Biochemist: The target is a helix-turn-helix transcriptional regulator from Spiroplasma: MINIINREFENKDLQRKDFLVAFGRRMKQLRHQKGKKFSQEKLSEVSGLHRNYISDAERGTRNVSLVAIFKIIHGLDVTIAEFFAEGFE

The starting nanobody, numbered sequentially along its chain, is: QVQLQESGGGLVQPGGSLRLSCAASGSISNLLLIGWYRQVPGKERELVATIVKDVGTIFADSARGRFTISRGNAKNTVYLQMNNLKPEDTAVYYCWSWQGRGSGGDTWGQGTQVTVSS

The predicted pose of the binder on its target:
């Protein structure tokens, strides 16, 4: 699983951009599933990333680092496998 | 809060090896991320390698295949074994950890200088 994430970051910019959009869509989906009180500010708090970083990541406009990806997934209280489950696009 | 102290830096010729050690003031088994960053003067710190609790390791592209990260047996120590060192590996190396609690979750060591020079 972790090696697949590393391989995605070695791909060309086009494939990386598609990944970043899909990542942002998935993180927003999982954040909403945690309930209306689980805001971008709450995710910022539990992940240790600034709110603007979270907002940019959800929009797919920031080149998120591998450490930030893990911090976000941890903050959403899911496993890496759950985050990248079937339907991740 | 865990405190981190690096050792093992120094001067080495290209192609050489160094092992960096990071001593933690408490158990590292509960840390979600523990590993190494480096910083070249004038640039931002960049990830070198980290252990991800219960998952595996992440390496920067520049480190993959040349560096190894490991934990000591039943100890509060993390090692970075650096092989086939190149001049571009010259940097201050920081031990770093993250415990999953906002900005207060990041902990940094003081740094140890690694210089690779012919």
């Amino acid at each position: 699983m972790i090696n697949i994430i590393n391989r995605e970051f070695e791909n060309k910019d086009l494939q990386r951009k598609d990944f970043l959009v899909a990542f942002g869509r998935r993180m927003k989906q999982l954040r909403h599933q945690k309930g209306k009180k689980f805001s971008q500010e709450k995710l910022s708090e539990v992940s240790g990333l600034h709110r603007n970083y979270i907002s940019d990541a959800e929009r797919g406009t920031r080149n998120v680092s591998l450490v930030a990806i893990f911090k976000i997934i941890h903050g959403l209280d899911v496993t890496i496998a759950e985050f990248f489950a079937e339907g991740f696009e | 809060q865990v405190q981190l102290q690096e050792s093992g830096g120094g001067l080495v010729q290209p192609g050489g090896s160094l092992r960096l050690s990071c001593a933690a003031s408490g158990s590292i088994s509960n840390l979600l991320l523990i590993g190494w960053y480096r910083q070249v003067p004038g640039k931002e710190r960049e990830l070198v390698a980290t252990i991800v609790k219960d998952v595996g390791t992440i390496f920067a592209d520049s480190a993959r295949g040349r560096f190894t990260i490991s934990r000591g047996n039943a100890k509060n120590t993390v090692y970075l074994q650096m092989n086939n060192l190149k001049p571009e590996d010259t940097a201050v190396y920081y031990c770093w950890s993250w415990q999953g609690r906002g900005s207060g979750g990041d902990t940094w060591g003081q740094g140890t200088q690694v210089t690779v020079s012919s």

Structural biologist: All structures and binding outcomes here are computed predictions, not measurements.

Biochemist: What does L33I/S103Q do?

Structural biologist: The binder's Leu33, in CDR1, rests against the target's Phe70, while Ser103 in CDR3 has no stable partner. The mutant ranks lower than the start, and its pose is uncertain. Isoleucine's earlier branching may suit Phe70 less well, but either edit could be responsible.

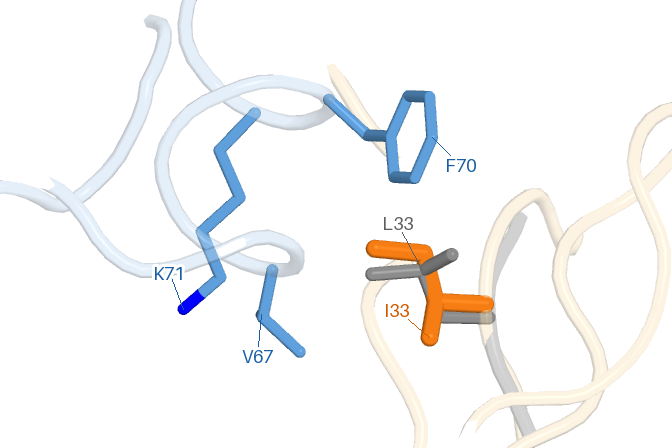
L33I near target Val67, Phe70 and Lys71, with the old side chain gray, the new one orange and target residues blue. The close-ups each come from a single predicted structure, whose polar contacts are dashed; the text counts only contacts that most of the models share.

Biochemist: And L33N/G100W?

Structural biologist: Leu33 changes again, along with CDR3's Gly100, which grazes target Val46 and His74. Predicted affinity is lower, with no reliable placement. A polar amide beside Phe70 and a bulky tryptophan are both plausible causes.

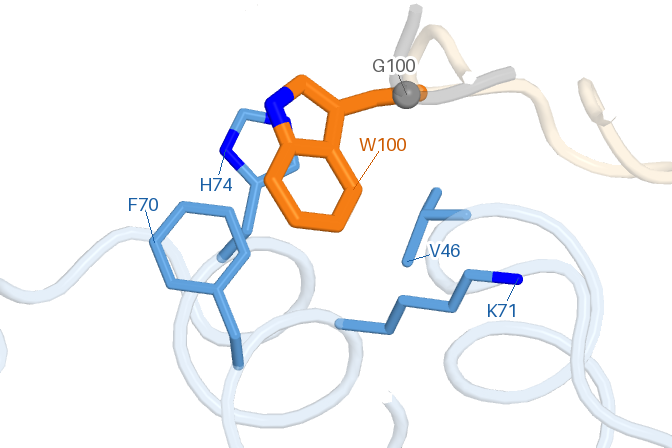
G100W overlaid on the earlier pose, near target Val46, Phe70, Lys71 and His74.

Biochemist: What about G100F alone?

Structural biologist: It puts a ring where glycine skims Val46 and His74. This mutant is less likely to bind, by the model, and its pose is unresolved. The loop may need glycine's small size or flexibility.

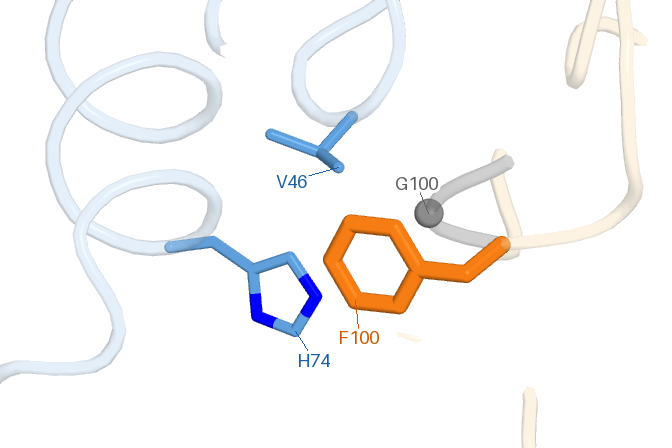
G100F overlaid on the earlier pose, near target Val46 and His74.

Biochemist: How does V55F fare?

Structural biologist: Val55, in CDR2, touches the target's Ile2 and Ile80. Predicted affinity is essentially unchanged. Phenylalanine meets the same two residues, so its extra bulk apparently adds little. The starting design stays the current lead.

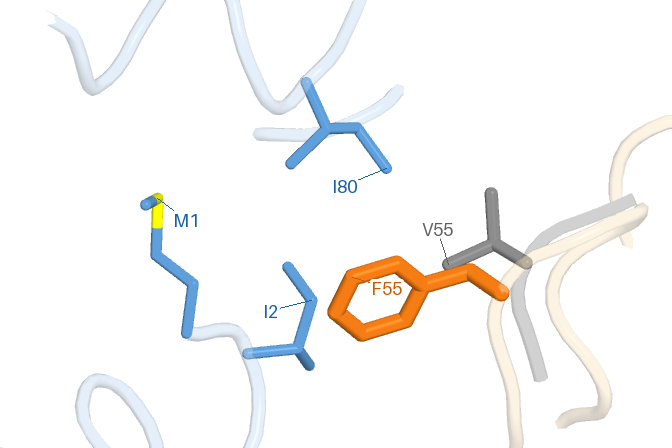
V55F beside target Met1, Ile2 and Ile80.

Biochemist: And the pair V55F/I58V?

Structural biologist: The added edit shortens CDR2's Ile58, which contacts target Ile2 and Leu66. The pair is expected to enhance affinity and becomes the current lead. Phe55 now reaches the target's Phe70 too, and Val58 trades Ile2 for Phe70. Since V55F alone is neutral, trimming position 58 seems to matter, perhaps by letting the loop settle around Phe70.

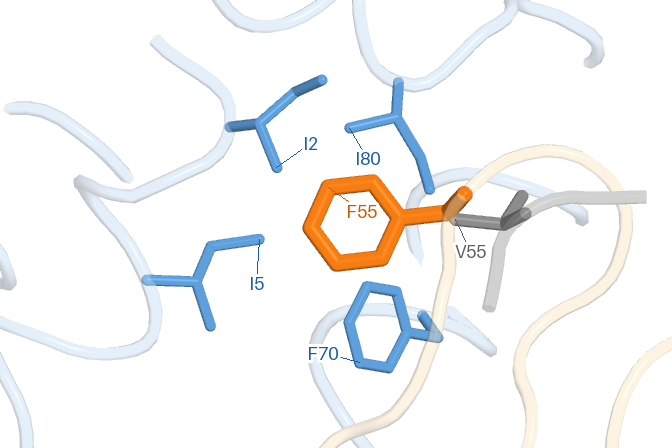
V55F beside target Ile2, Ile5, Phe70 and Ile80.

Biochemist: What happens with L33W/W98Q?

Structural biologist: Leu33 sits on target Phe70, and CDR3's Trp98 lies across target Ser47, Lys71 and His74. The mutant ranks far below the current lead, with no dependable pose. Glutamine probably cannot replace that broad aromatic surface, and tryptophan may crowd Phe70, but the effects are inseparable.

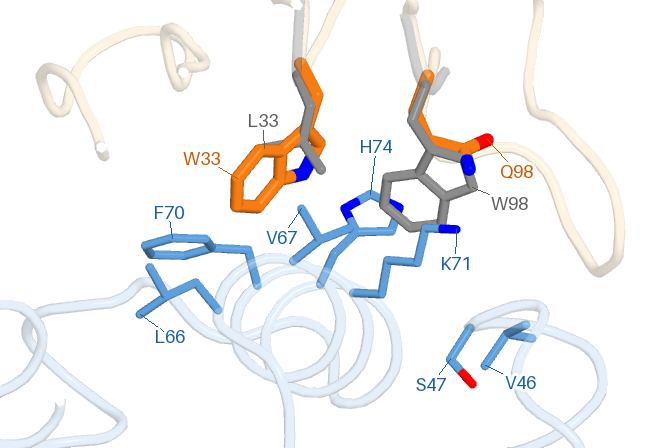
L33W/W98Q overlaid on the earlier pose, near target Ser47, Phe70, Lys71 and His74.

Biochemist: And V58L?

Structural biologist: Val58 nestles against the target's Leu66 and Phe70. The edit is expected to reduce affinity, and the binder's placement becomes uncertain. Leucine is also hydrophobic, so its greater length or different branching is the likely problem.

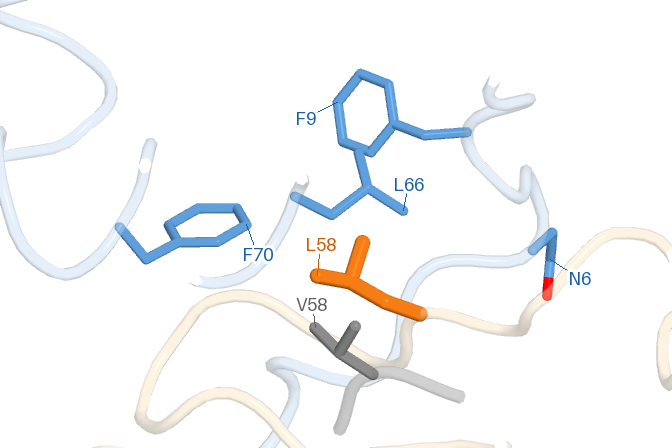
V58L near target Asn6, Phe9, Leu66 and Phe70.

Biochemist: What does L32Y change?

Structural biologist: Leu32, in CDR1, touches target His74. With tyrosine, predicted affinity is much higher, and this becomes the current lead. The ring spans the target's His74 and Phe70, plausibly because a flat aromatic face suits both rings. The binder's Gly102 also gains a backbone-to-backbone hydrogen bond with target Val46.

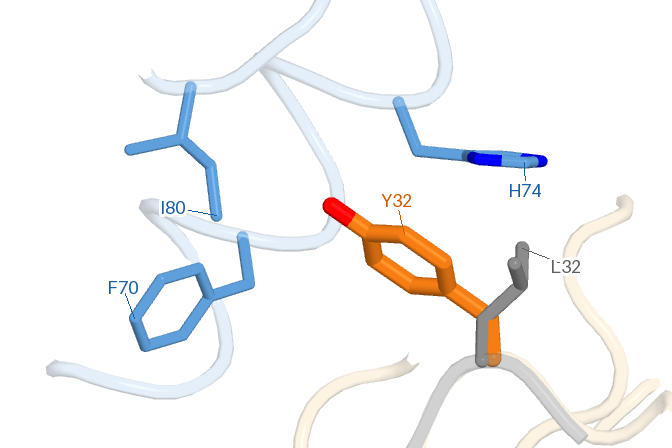
L32Y beside target Phe70, His74 and Ile80.

Biochemist: How about Y32Q/G102Q?

Structural biologist: That replaces both the ring on Phe70 and His74 and the CDR3 glycine bonded to Val46. The mutant is much less likely to bind, by the model. Gln32 keeps only His74, Gln102 has no lasting contact, and the binder's Gly100 loses a backbone hydrogen bond to His74. Binder Arg101 gains contact with Val46, which apparently cannot offset these losses.

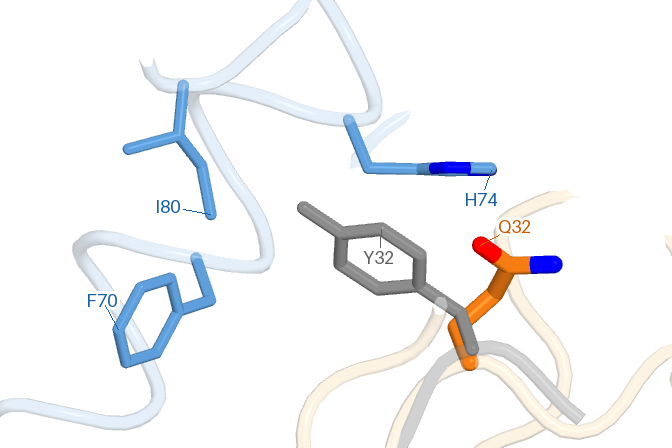
Y32Q beside target Phe70, His74 and Ile80.

Biochemist: And F55L/D106L?

Structural biologist: In the current lead, Phe55 touches target Met1, Ile2, Ile5, Phe70 and Ile80, while CDR3's Asp106 forms a salt bridge with target Lys71. The mutant ranks much lower and cannot be placed reliably. Leucine cannot pair with lysine's charge and offers less surface than phenylalanine, so either edit may contribute.

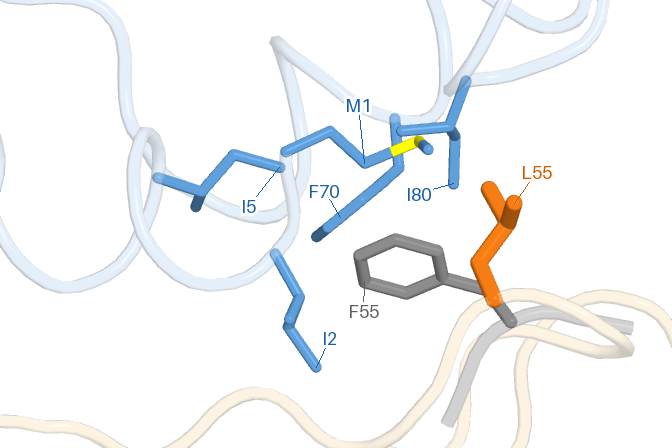
F55L overlaid on the earlier pose, near target Met1, Ile2, Ile5, Phe70 and Ile80.

Biochemist: What about Y32S/S103D?

Structural biologist: Tyr32 covers Phe70 and His74, and Ser103 now brushes target Glu45 and Gly48. Predicted affinity is far lower. Ser32 hydrogen-bonds to His74 but leaves Phe70, Asp103 finds no stable partner, and Gly102's bond to Val46 disappears. A hydrogen bond seems a poor substitute for the ring, though repulsion between Asp103 and Glu45 could also contribute.

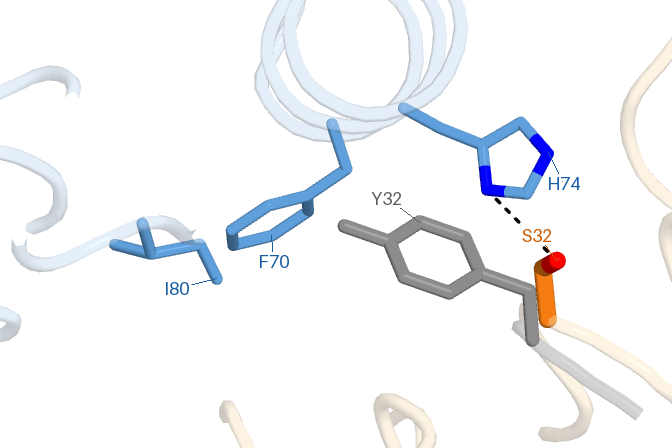
Y32S beside target Phe70, His74 and Ile80.

Biochemist: And V52Q?

Structural biologist: Val52, in CDR2, leans on target Phe70. The edit is expected to reduce affinity sharply. Gln52 touches both Phe70 and Ile80, and Tyr32 gains a hydrogen bond to Phe70's backbone, but the binder's framework Leu47 loses target Leu66. Burying a longer, polar side chain in this oily patch probably costs more than the new contacts return.

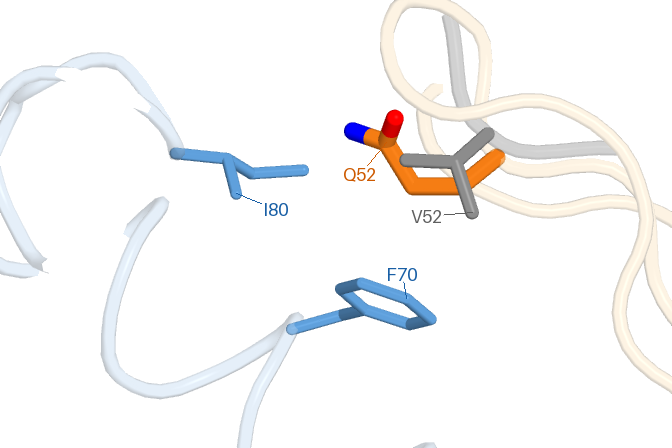
V52Q beside target Phe70 and Ile80.

Biochemist: What does R101K/G104P do?

Structural biologist: Both lie in CDR3, where Arg101 only skims target Val46 and Gly104 has no consistent contact. The mutant ranks higher and becomes the current lead. Lys101 lies against target Val46, His74, Gly75 and Asp77, forming a salt bridge with Asp77 and a backbone hydrogen bond to His74, while Gly100 loses its own bond to His74. Pro104 stays off the target but may stiffen the loop, so lysine cannot take sole credit.

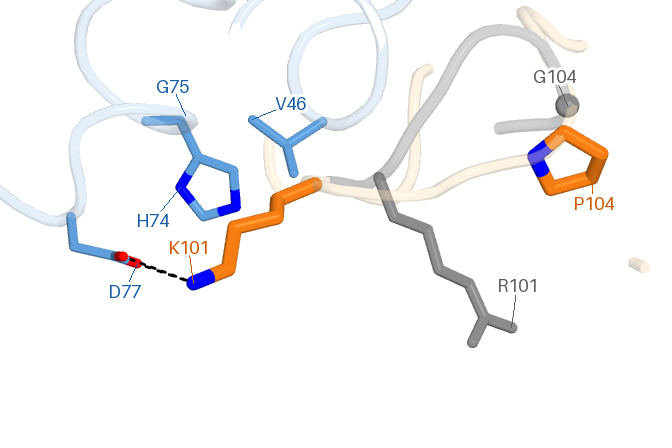
R101K/G104P with target Val46, His74, Gly75 and Asp77.

Biochemist: How does D106E fare?

Structural biologist: It lengthens the acid paired with target Lys71. Predicted affinity is lower. The salt bridge survives, but Phe55 leaves target Ile2 for Arg7, binder Asp61 hydrogen-bonds to the backbone of target Asn11, and Lys101 loses its packing against Val46 and Asp77. The extra carbon may shift how the binder sits.

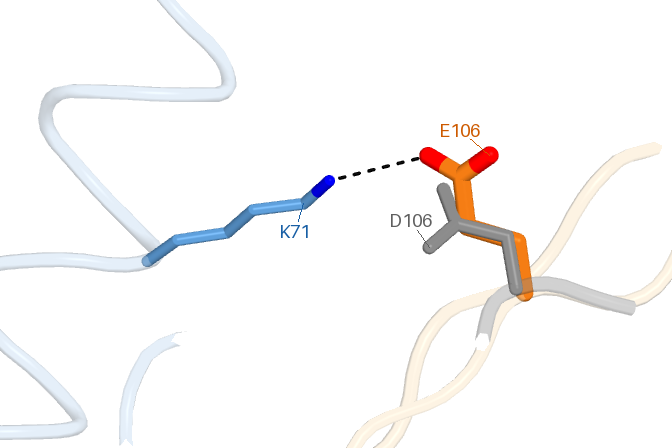
D106E beside target Lys71.

Biochemist: And L33T?

Structural biologist: Leu33 still rests on target Phe70. By the model, this mutant is far less likely to bind. Thr33 keeps no steady contact, probably being too short and polar. This single edit shows that position 33 matters in its own right.

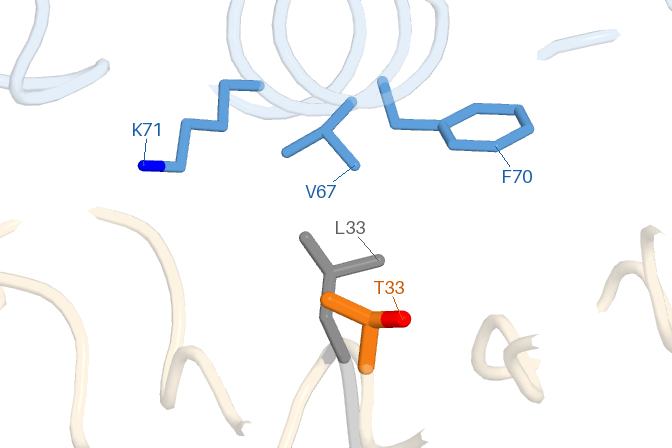
L33T near target Val67, Phe70 and Lys71.

Biochemist: What about F55Y/V58T?

Structural biologist: Each adds a hydroxyl in CDR2, where Phe55 touches target Ile2 and Ile80, and Val58 touches Leu66 and Phe70. The mutant ranks lower. Tyr55 trades Ile2 for Phe70, and Thr58 loses Leu66. Framework Tyr37 also leaves target Val67, and Lys101 no longer nestles against Val46 and Asp77. Polar groups seem ill suited to this surface, though neither edit is isolated.

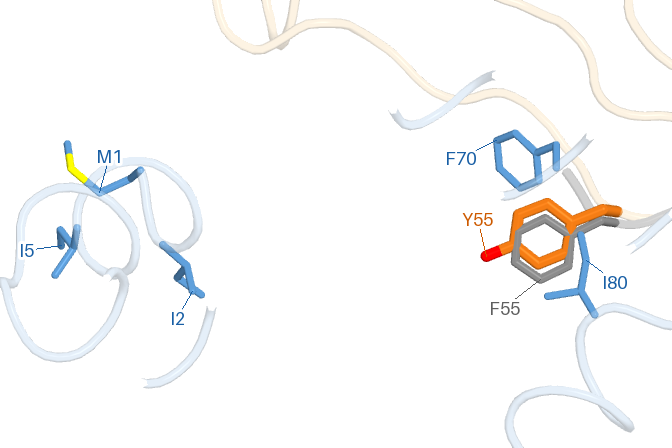
F55Y beside target Met1, Ile2, Ile5, Phe70 and Ile80.

Biochemist: Which design comes out best overall?

Structural biologist: The one carrying L32Y/V55F/I58V/R101K/G104P, which ranks far above the start and has a confidently predicted interface: QVQLQESGGGLVQPGGSLRLSCAASGSISNLYLIGWYRQVPGKERELVATIVKDFGTVFADSARGRFTISRGNAKNTVYLQMNNLKPEDTAVYYCWSWQGKGSPGDTWGQGTQVTVSS

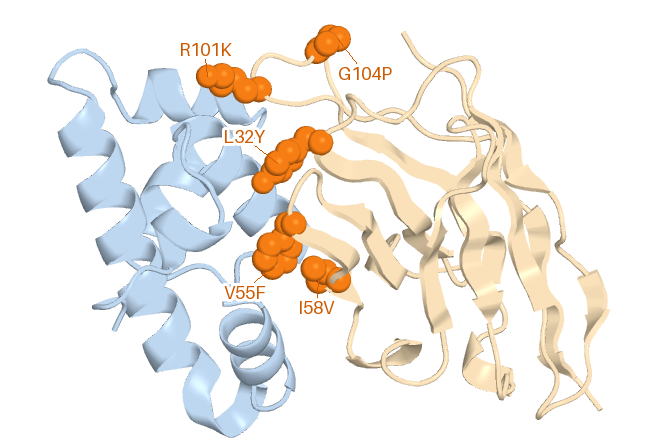
The final complex, with the target pale blue, the binder pale orange and side chains that differ from the start as orange spheres.

Biochemist: So what does this target want from a binder?

Structural biologist: The predictions favor hydrophobic cover around the target's Phe70: an aromatic ring at binder position 32 that also reaches His74, leucine at 33, and compact valines at 52 and 58. The binder's Phe55 covers target Ile2 and Ile80, its Tyr37, Leu47 and Trp96 meet Val67, and its Trp98 spans Ser47, Lys71 and His74.

Around that core, they favor aspartate at 106 for target Lys71, lysine at 101 for target Asp77, accompanied by proline at 104, and glycine at 102, whose backbone bonds to target Val46. They disfavor polar side chains in the hydrophobic patch, bulky rings at 100, and even modest lengthening at 58 or 106.